Side-chain replacements in an antibody Fv against a DUF5133 protein

Target, a DUF5133 domain-containing protein from Actinomycetes (possibly a single domain of it): MLVPDPKVVRTLLTRYASLRIAQAEREKPQTAGELADVSRALCATMGASSVEEAIVKADALLTASRRAAGGDGDLSLAV

Starting Fv: VH: QVQLVQSGAEVKKPGASVKVSCKAFGYTFTDHDIHWVRQAPGQGLEWVGWIVIKYNVANYAQKFQGRVTMTRDTSISTAYMELSRLRSDDTAVYYCARMNNPDKPLDIWGQGTMVTVSS VL: DIQMTQSPSSVSASVGDRVTIACRASESVSSKLNWYQQRPGKAPQLLIYAASSLQSGVPSRFSGSGSGTDFTLTINSLQPEDFATYYCQQSKYRPWTFGGGTKLEIK

Here is the predicted structure of the unmutated complex.
Amino acid sequence: MLVPDPKVVRTLLTRYASLRIAQAEREKPQTAGELADVSRALCATMGASSVEEAIVKADALLTASRRAAGGDGDLSLAV
Amino acid sequence: QVQLVQSGAEVKKPGASVKVSCKAFGYTFTDHDIHWVRQAPGQGLEWVGWIVIKYNVANYAQKFQGRVTMTRDTSISTAYMELSRLRSDDTAVYYCARMNNPDKPLDIWGQGTMVTVSS
Amino acid sequence: DIQMTQSPSSVSASVGDRVTIACRASESVSSKLNWYQQRPGKAPQLLIYAASSLQSGVPSRFSGSGSGTDFTLTINSLQPEDFATYYCQQSKYRPWTFGGGTKLEIK
Repeated sequence: MLVPDPKVVRTLLTRYASLRIAQAEREKPQTAGELADVSRALCATMGASSVEEAIVKADALLTASRRAAGGDGDLSLAV
Repeated sequence: QVQLVQSGAEVKKPGASVKVSCKAFGYTFTDHDIHWVRQAPGQGLEWVGWIVIKYNVANYAQKFQGRVTMTRDTSISTAYMELSRLRSDDTAVYYCARMNNPDKPLDIWGQGTMVTVSS
Repeated sequence: DIQMTQSPSSVSASVGDRVTIACRASESVSSKLNWYQQRPGKAPQLLIYAASSLQSGVPSRFSGSGSGTDFTLTINSLQPEDFATYYCQQSKYRPWTFGGGTKLEIK
């Protein structure tokens, strides 16, 4: 599997989180449908069989992407 | 009527690429995912991968990773599978199939596209 | 990858007979097991989904049972049009995988 584009992964996670918040505030069939759709998109993007697995993989990828992009800057905060 | 109509048979040489189309009729194309399954002559069924039509994101079986690309054009309700660097063991009928939902997958199949790879 | 084992690989039976086809998954797929019929020269068609749910338009002589790793397709009172190859398929884990098929010949 090719490594997914971190920008695509972040966009999907952001939409997932937004829909989760919307569903928690007011349960609607349309929101549930949109949540299912983005969940499948996360699973496809991350090569996962469940949204829970997809989120774990996506978080790991985005964490690794920040470290590669930022170099070692965060680790020098206390210097 | 709900159906998937695929492009016609292809004959290719090793090393070439093939792009198979799959046009959807009778349902909202973006509401359902498309899966691709192939069948070599006299053999069983093999899952190639899938595309989430609404988000245009795809995932592929490991053995096809790096050689297959699944795309779609929502303006004409058509999905595509492109397989590159063809070899003789890619000779198969390639089917597209609609996933109704996760609990009822592959409820509608295209008629199949024969791809023959020979020197 | 989840390996799907079908048995028997082929069976001959008469019109009116009852036929049972087994499918075993290498690990639990819960109830995410589907059955397809493929007539010679045709695309597969969905028969059974979610282990036991009958697809619309499928005759009631077809039934599915099982969960976890062991599944069965049963055809009661075979008809001439039931001559085909039958495949099980798990849809719990990617890649989705199919059994090797069972060819049903009617005599």

Numbering is sequential along each chain and follows no antibody scheme. Nothing here is measured: all structures and effects on binding are computed predictions.

The site is mostly helical. Target Asp37 and Arg40 form salt bridges with heavy-chain Lys54 and Asp33, respectively. Heavy-chain Trp50, Val52, Tyr55, Val57 and Asn59, all in CDR-H2, cover the surface around target Ala41 and Ala44. The light chain meets a target loop at Ser49.

Each variant is built on the best design so far, called the parent, and compared with it.

It seems from the prediction that light-chain K32E, placed in the starting design, is inconsequential for binding. The replacement reverses a charge in CDR-L1, but neither lysine nor glutamate keeps up a contact with the target. The parent is unchanged.

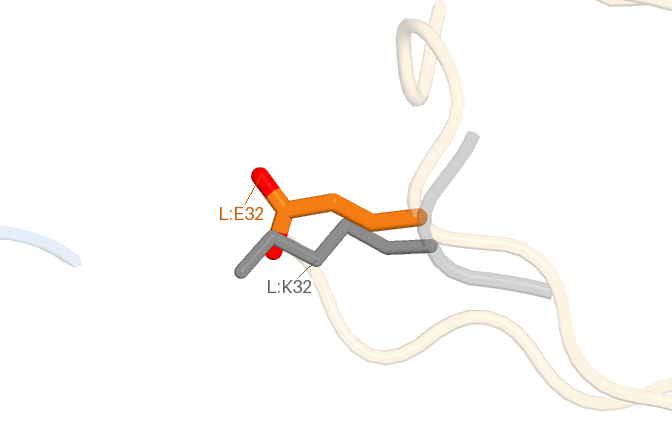
Light-chain K32E, with no target residue near enough to draw; close-ups show the old side chain in gray, the new one in orange and target residues in blue. Dashes in these pictures mark polar contacts in a single prediction; only those that persist from model to model count as bonds in the text.

The heavy-chain K104W variant is predicted to bind the target far less avidly than the parent. The lysine, in CDR-H3, has no lasting target contact, and with tryptophan the Fv can no longer be placed reliably. The loop may struggle to accommodate the large ring, though the contacts offer no explanation. The variant is dropped.

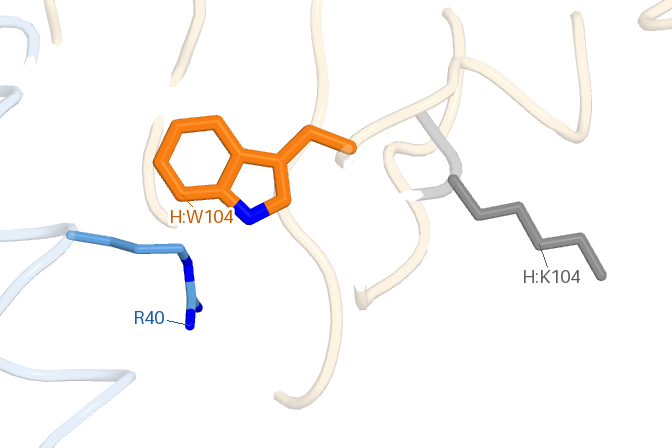
Heavy-chain K104W laid onto the parent's pose, with target Arg40.

What light-chain R94F does to predicted binding is improve it. This CDR-L3 residue hydrogen-bonds to target Ser49 through its backbone, and the bond survives the replacement. Phenylalanine also rests against that serine, so the gain plausibly comes from a flat ring covering the loop better than a flexible, charged side chain does. This variant becomes the parent.

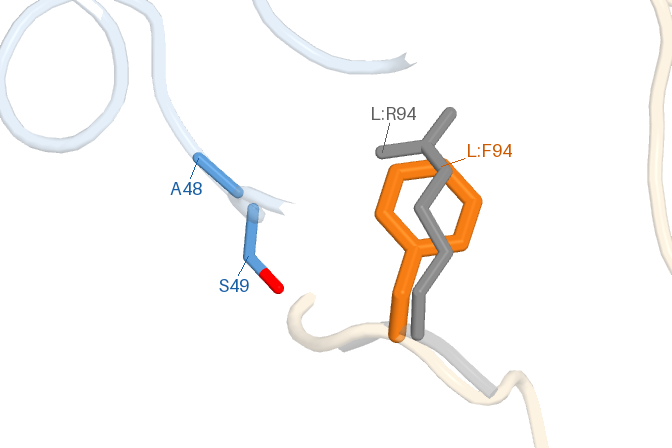
Light-chain R94F beside target Ala48 and Ser49.

Our model estimates that light-chain F94L diminishes binding. Leucine retains the backbone hydrogen bond, but its packing shifts from target Ser49 to Gly47. Hydrophobic character alone appears insufficient, and the ring's fit against the serine may be what counts. Phenylalanine stays.

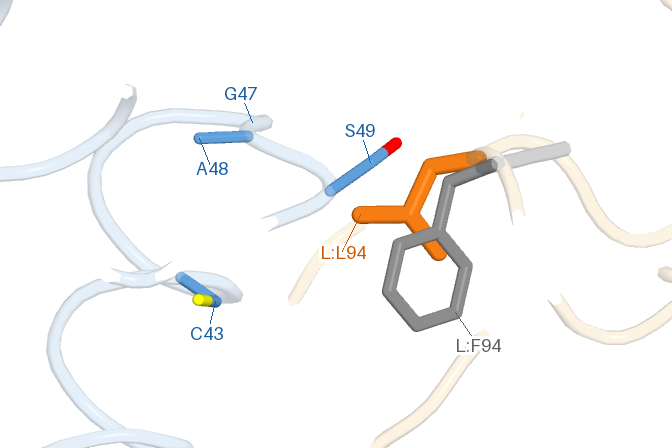
Light-chain F94L with target Cys43, Gly47, Ala48 and Ser49.

With heavy-chain Y55H, the computed affinity for the target falls sharply. The tyrosine lies against target Leu12, Arg15, Asp37, Val38 and Ala41 and hydrogen-bonds to Arg15. Histidine yields no dependable pose. Its smaller, more polar ring probably cannot both fill this patch and reach the arginine, and tyrosine is kept.

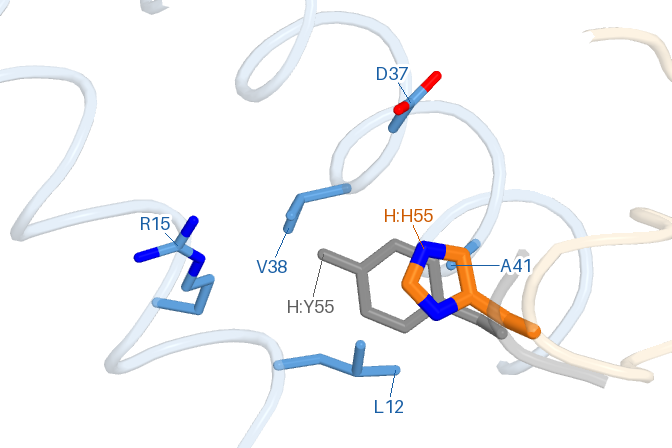
Heavy-chain Y55H among target Leu12, Arg15, Asp37, Val38 and Ala41.

Light-chain K32E, now tried in the parent carrying light-chain Phe94, is predicted to make the Fv a tighter binder. Again neither side chain has a persistent target contact, so the contacts do not explain the result. A longer-range electrostatic effect or a shift in the neighboring loops is possible. A replacement that was neutral in one background helps in another, and it is carried forward.

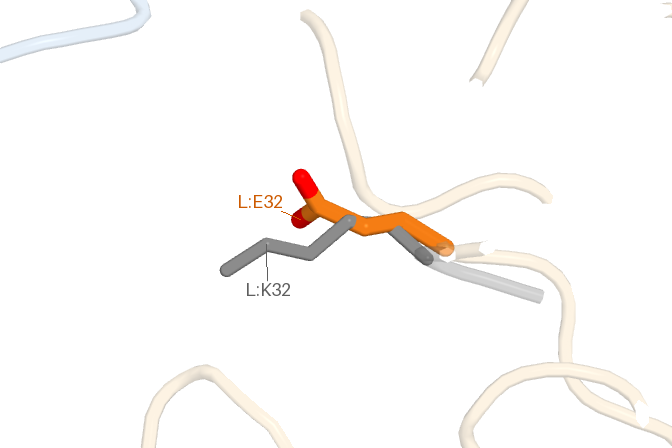
Light-chain K32E, with no target residue within drawing distance.

It seems that heavy-chain K54R, placed in the parent, is unfavorable to modelled binding. Both lysine and arginine lie against target Asp37 and form a salt bridge with it, leaving the loss unexplained by the contacts. The broader guanidinium group may fit less comfortably than the compact amine. Lysine is retained.

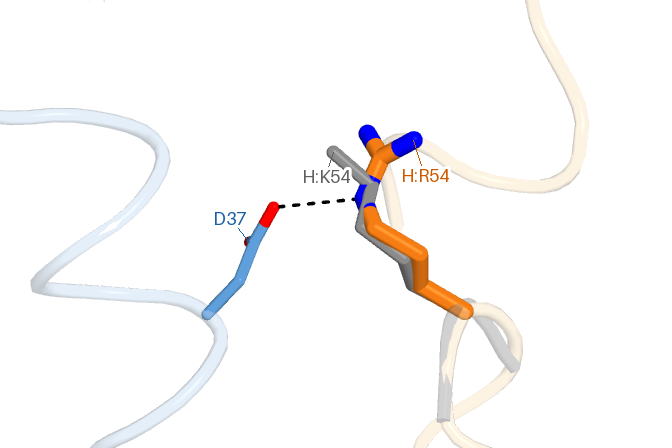
Heavy-chain K54R next to target Asp37.

The light-chain Y93T variant is expected to bind about as well as the parent. In the parent this CDR-L3 tyrosine leans on target Ser49, whereas threonine only grazes it. That packing appears to contribute little, in contrast to the ring next door. The parent stands.

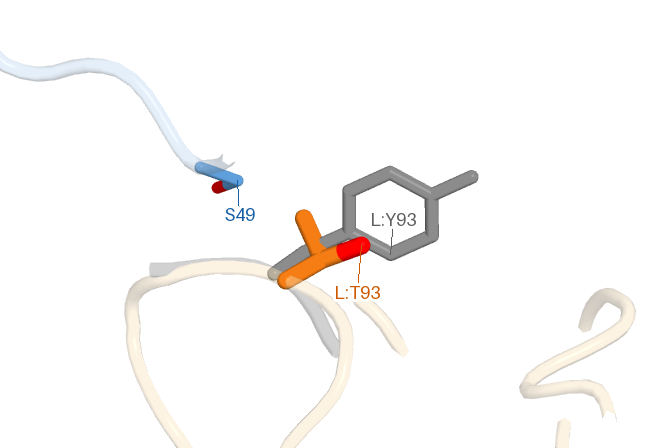
Light-chain Y93T next to target Ser49.

What heavy-chain V52I/light-chain K92H does to predicted binding is reduce it greatly. Heavy-chain Val52 sits against target Arg40 and Ala41, while light-chain Lys92, in CDR-L3, just brushes target Ser49. The variant has no reliable pose. Isoleucine's extra carbon could crowd a close fit against the helix, but neither replacement is tested alone, so the cause stays open. Both are discarded.

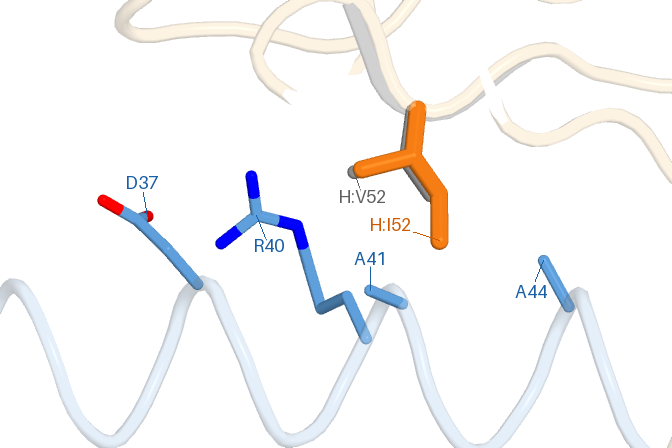
Heavy-chain V52I laid onto the parent's pose, with target Asp37, Arg40, Ala41 and Ala44.

Our model estimates that heavy-chain Y55Q strongly diminishes binding. Glutamine still touches target Asp37 and Ala41, but gives up Leu12, Val38 and the hydrogen bond to Arg15. Heavy-chain Val57 also moves from target Ala41 to Ala44 and Thr45. As with histidine, a smaller polar residue seems unable to supply tyrosine's nonpolar surface and reach. The parent is kept.

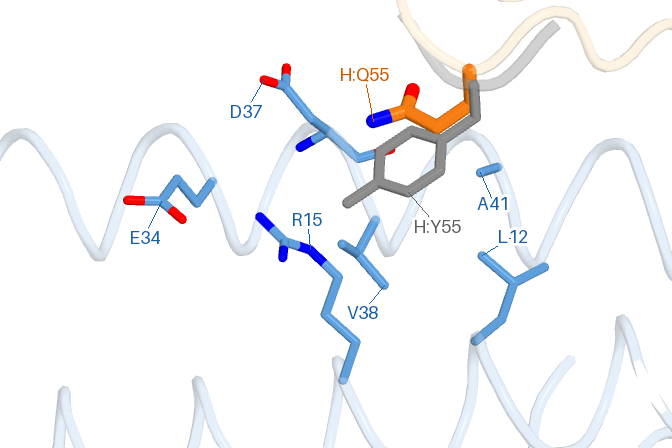
Heavy-chain Y55Q among target Leu12, Arg15, Asp37, Val38 and Ala41.

With heavy-chain D33S/N59S, the predicted affinity falls steeply. In the parent, heavy-chain Asp33 of CDR-H1 lies against target Arg40 and pairs with its charge, while heavy-chain Asn59 touches target Ala44 and hydrogen-bonds to its backbone. The variant cannot be placed with confidence. Serine is uncharged and short, so either interaction could be lost, and the two effects cannot be separated here. Neither replacement is kept.

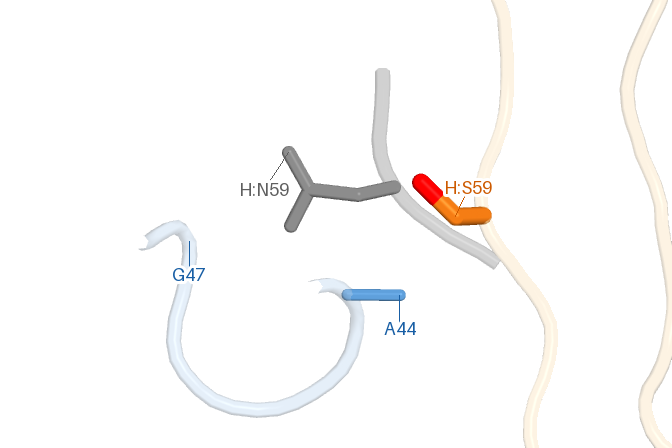
Heavy-chain N59S with target Ala44 and Gly47.

Heavy-chain K104W/P105A is predicted to make the Fv a tighter binder than the parent. Neither original CDR-H3 residue holds a target contact. The new tryptophan lies against target Arg40, an arrangement that suits an aromatic ring and a cationic side chain. Heavy-chain Asn101 now touches that arginine too, while heavy-chain Asp33 loses its packing there but keeps the salt bridge.

The alanine makes no consistent contact. Since the tryptophan alone did badly earlier, removing the rigid proline may let the loop position the ring. However, the light chain has also changed since then, and P105A is not tested alone. The pair is carried forward together.

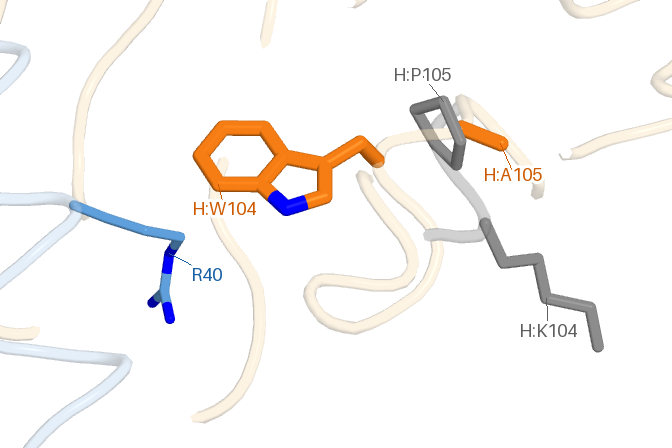
Heavy-chain K104W/P105A with target Arg40, the old binder laid onto the new pose.

It seems that heavy-chain N59V, placed in this parent, is highly unfavorable to computed binding. The asparagine hydrogen-bonds to the backbone of target Ala44, which a valine side chain cannot do, and no trustworthy pose emerges. Together with the earlier serine-containing variant, this is consistent with a need for a polar group of the proper reach. Asparagine stays.

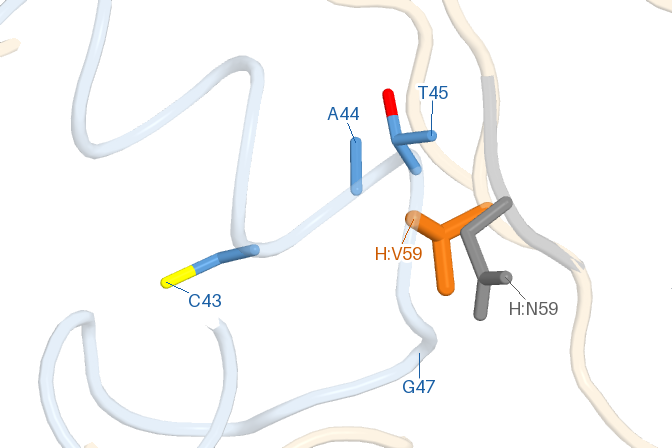
Heavy-chain N59V laid onto the parent's pose, with target Cys43, Ala44, Thr45 and Gly47.

The heavy-chain W104D variant is predicted to bind less avidly than the parent. Aspartate might in principle pair with target Arg40, but it forms no stable contact, and the tryptophan's packing is gone. In this version of the loop, a large ring apparently reaches the arginine where a short acid cannot. Tryptophan is retained.

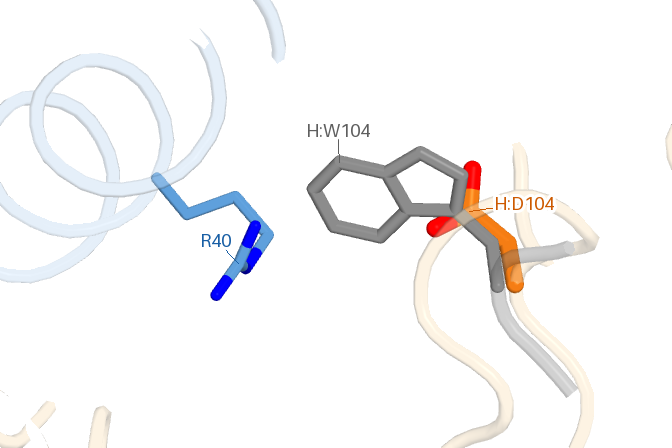
Heavy-chain W104D with target Arg40.

What heavy-chain N101W does to modelled binding is reduce it severely. The new CDR-H3 ring keeps the asparagine's contact with target Arg40 and adds Ala36, but the surrounding interface rearranges. Heavy-chain Trp50 and Trp104 both lose the arginine, and heavy-chain Asp33 packs against it again. Heavy-chain Trp50 picks up target Cys43, and heavy-chain Val57 slips from target Ala41 to Ala44. The added bulk seems to displace better contacts than it creates, and the variant is dropped.

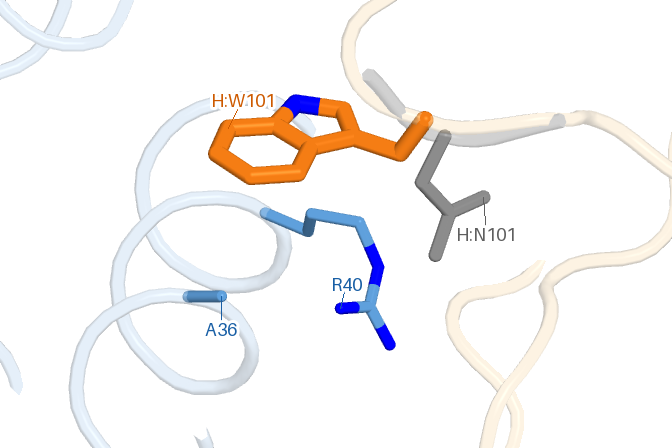
Heavy-chain N101W with target Ala36 and Arg40, the old binder laid onto the new pose.

Our model estimates that heavy-chain W50D/Y55E greatly diminishes binding. In the parent, the tryptophan covers target Arg40 and Ala44, and the tyrosine fills the patch around target Leu12 and Val38. With acids in their place, the pose is uncertain. Lost aromatic surface and repulsion from target Asp37 are both plausible causes, and neither replacement can be singled out. Both rings stay.

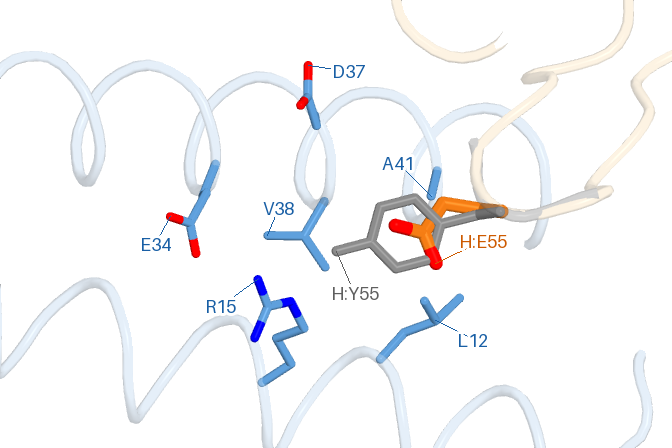
Heavy-chain Y55E laid onto the parent's pose, with target Leu12, Arg15, Glu34, Asp37, Val38 and Ala41.

With light-chain Y93P, the predicted affinity stays about where it was. Proline hardly reaches target Ser49, against which the tyrosine rests. This echoes the threonine result and suggests a tolerant position, even for a residue that restricts the backbone. The parent is unchanged.

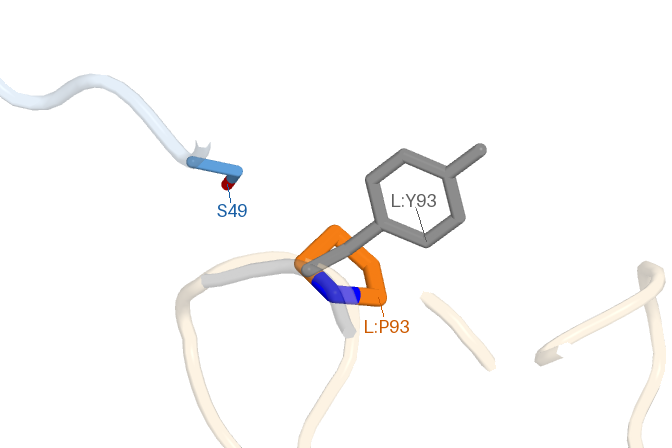
Light-chain Y93P next to target Ser49.

Heavy-chain D33Y/Y55H is expected to make the Fv a much looser binder. It removes both the acid that pairs with target Arg40 and the tyrosine that bonds to target Arg15, and no convincing pose remains. Histidine alone was already very costly in an earlier parent, so this says little about D33Y itself. The variant is set aside.

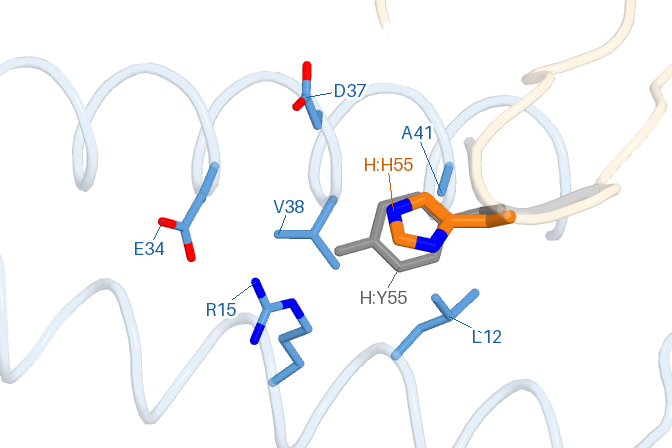
Heavy-chain Y55H laid onto the parent's pose, with target Leu12, Arg15, Asp37, Val38 and Ala41.

The best design overall carries heavy-chain K104W/P105A and light-chain K32E/R94F. It is predicted to bind far better than the starting Fv, and its interface is modelled with confidence.

Final Fv: VH: QVQLVQSGAEVKKPGASVKVSCKAFGYTFTDHDIHWVRQAPGQGLEWVGWIVIKYNVANYAQKFQGRVTMTRDTSISTAYMELSRLRSDDTAVYYCARMNNPDWALDIWGQGTMVTVSS VL: DIQMTQSPSSVSASVGDRVTIACRASESVSSELNWYQQRPGKAPQLLIYAASSLQSGVPSRFSGSGSGTDFTLTINSLQPEDFATYYCQQSKYFPWTFGGGTKLEIK

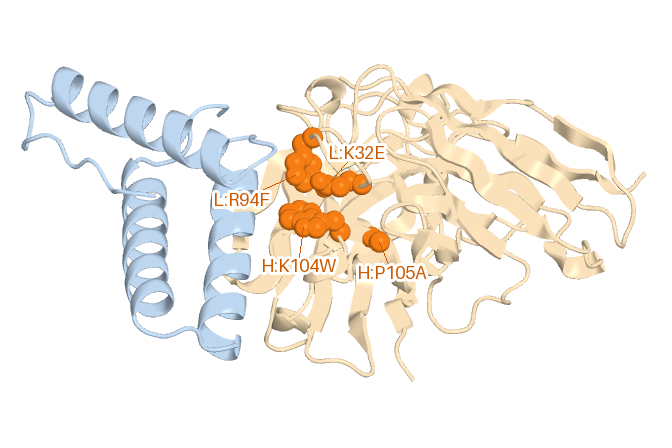
The whole final complex, with the target in pale blue, the binder in pale orange and the side chains that differ from the start as orange spheres.

The predictions favor a binder that preserves the heavy-chain core. That means Tyr55 spanning the patch around target Leu12, Arg15 and Val38, Asn59 bonding to the backbone of target Ala44, and lysine rather than arginine at position 54, opposite target Asp37. Heavy-chain Asp33, Trp50 and Val52 supply an acid, a ring and a small nonpolar side chain around target Arg40. They also look worth keeping, although they are only replaced in pairs with other positions.

The predicted gains lie around that core: a tryptophan at heavy-chain 104 against target Arg40, accompanied by alanine at heavy-chain 105, and a phenylalanine at light-chain 94 against target Ser49. Glutamate at light-chain 32 helps once that phenylalanine is present, while light-chain 93 accepts threonine or proline. The predictions argue against smaller polar residues at heavy-chain 55, losing the amide at heavy-chain 59, crowding target Arg40 with a large ring at heavy-chain 101, and giving up the rings at heavy-chain 104 and light-chain 94.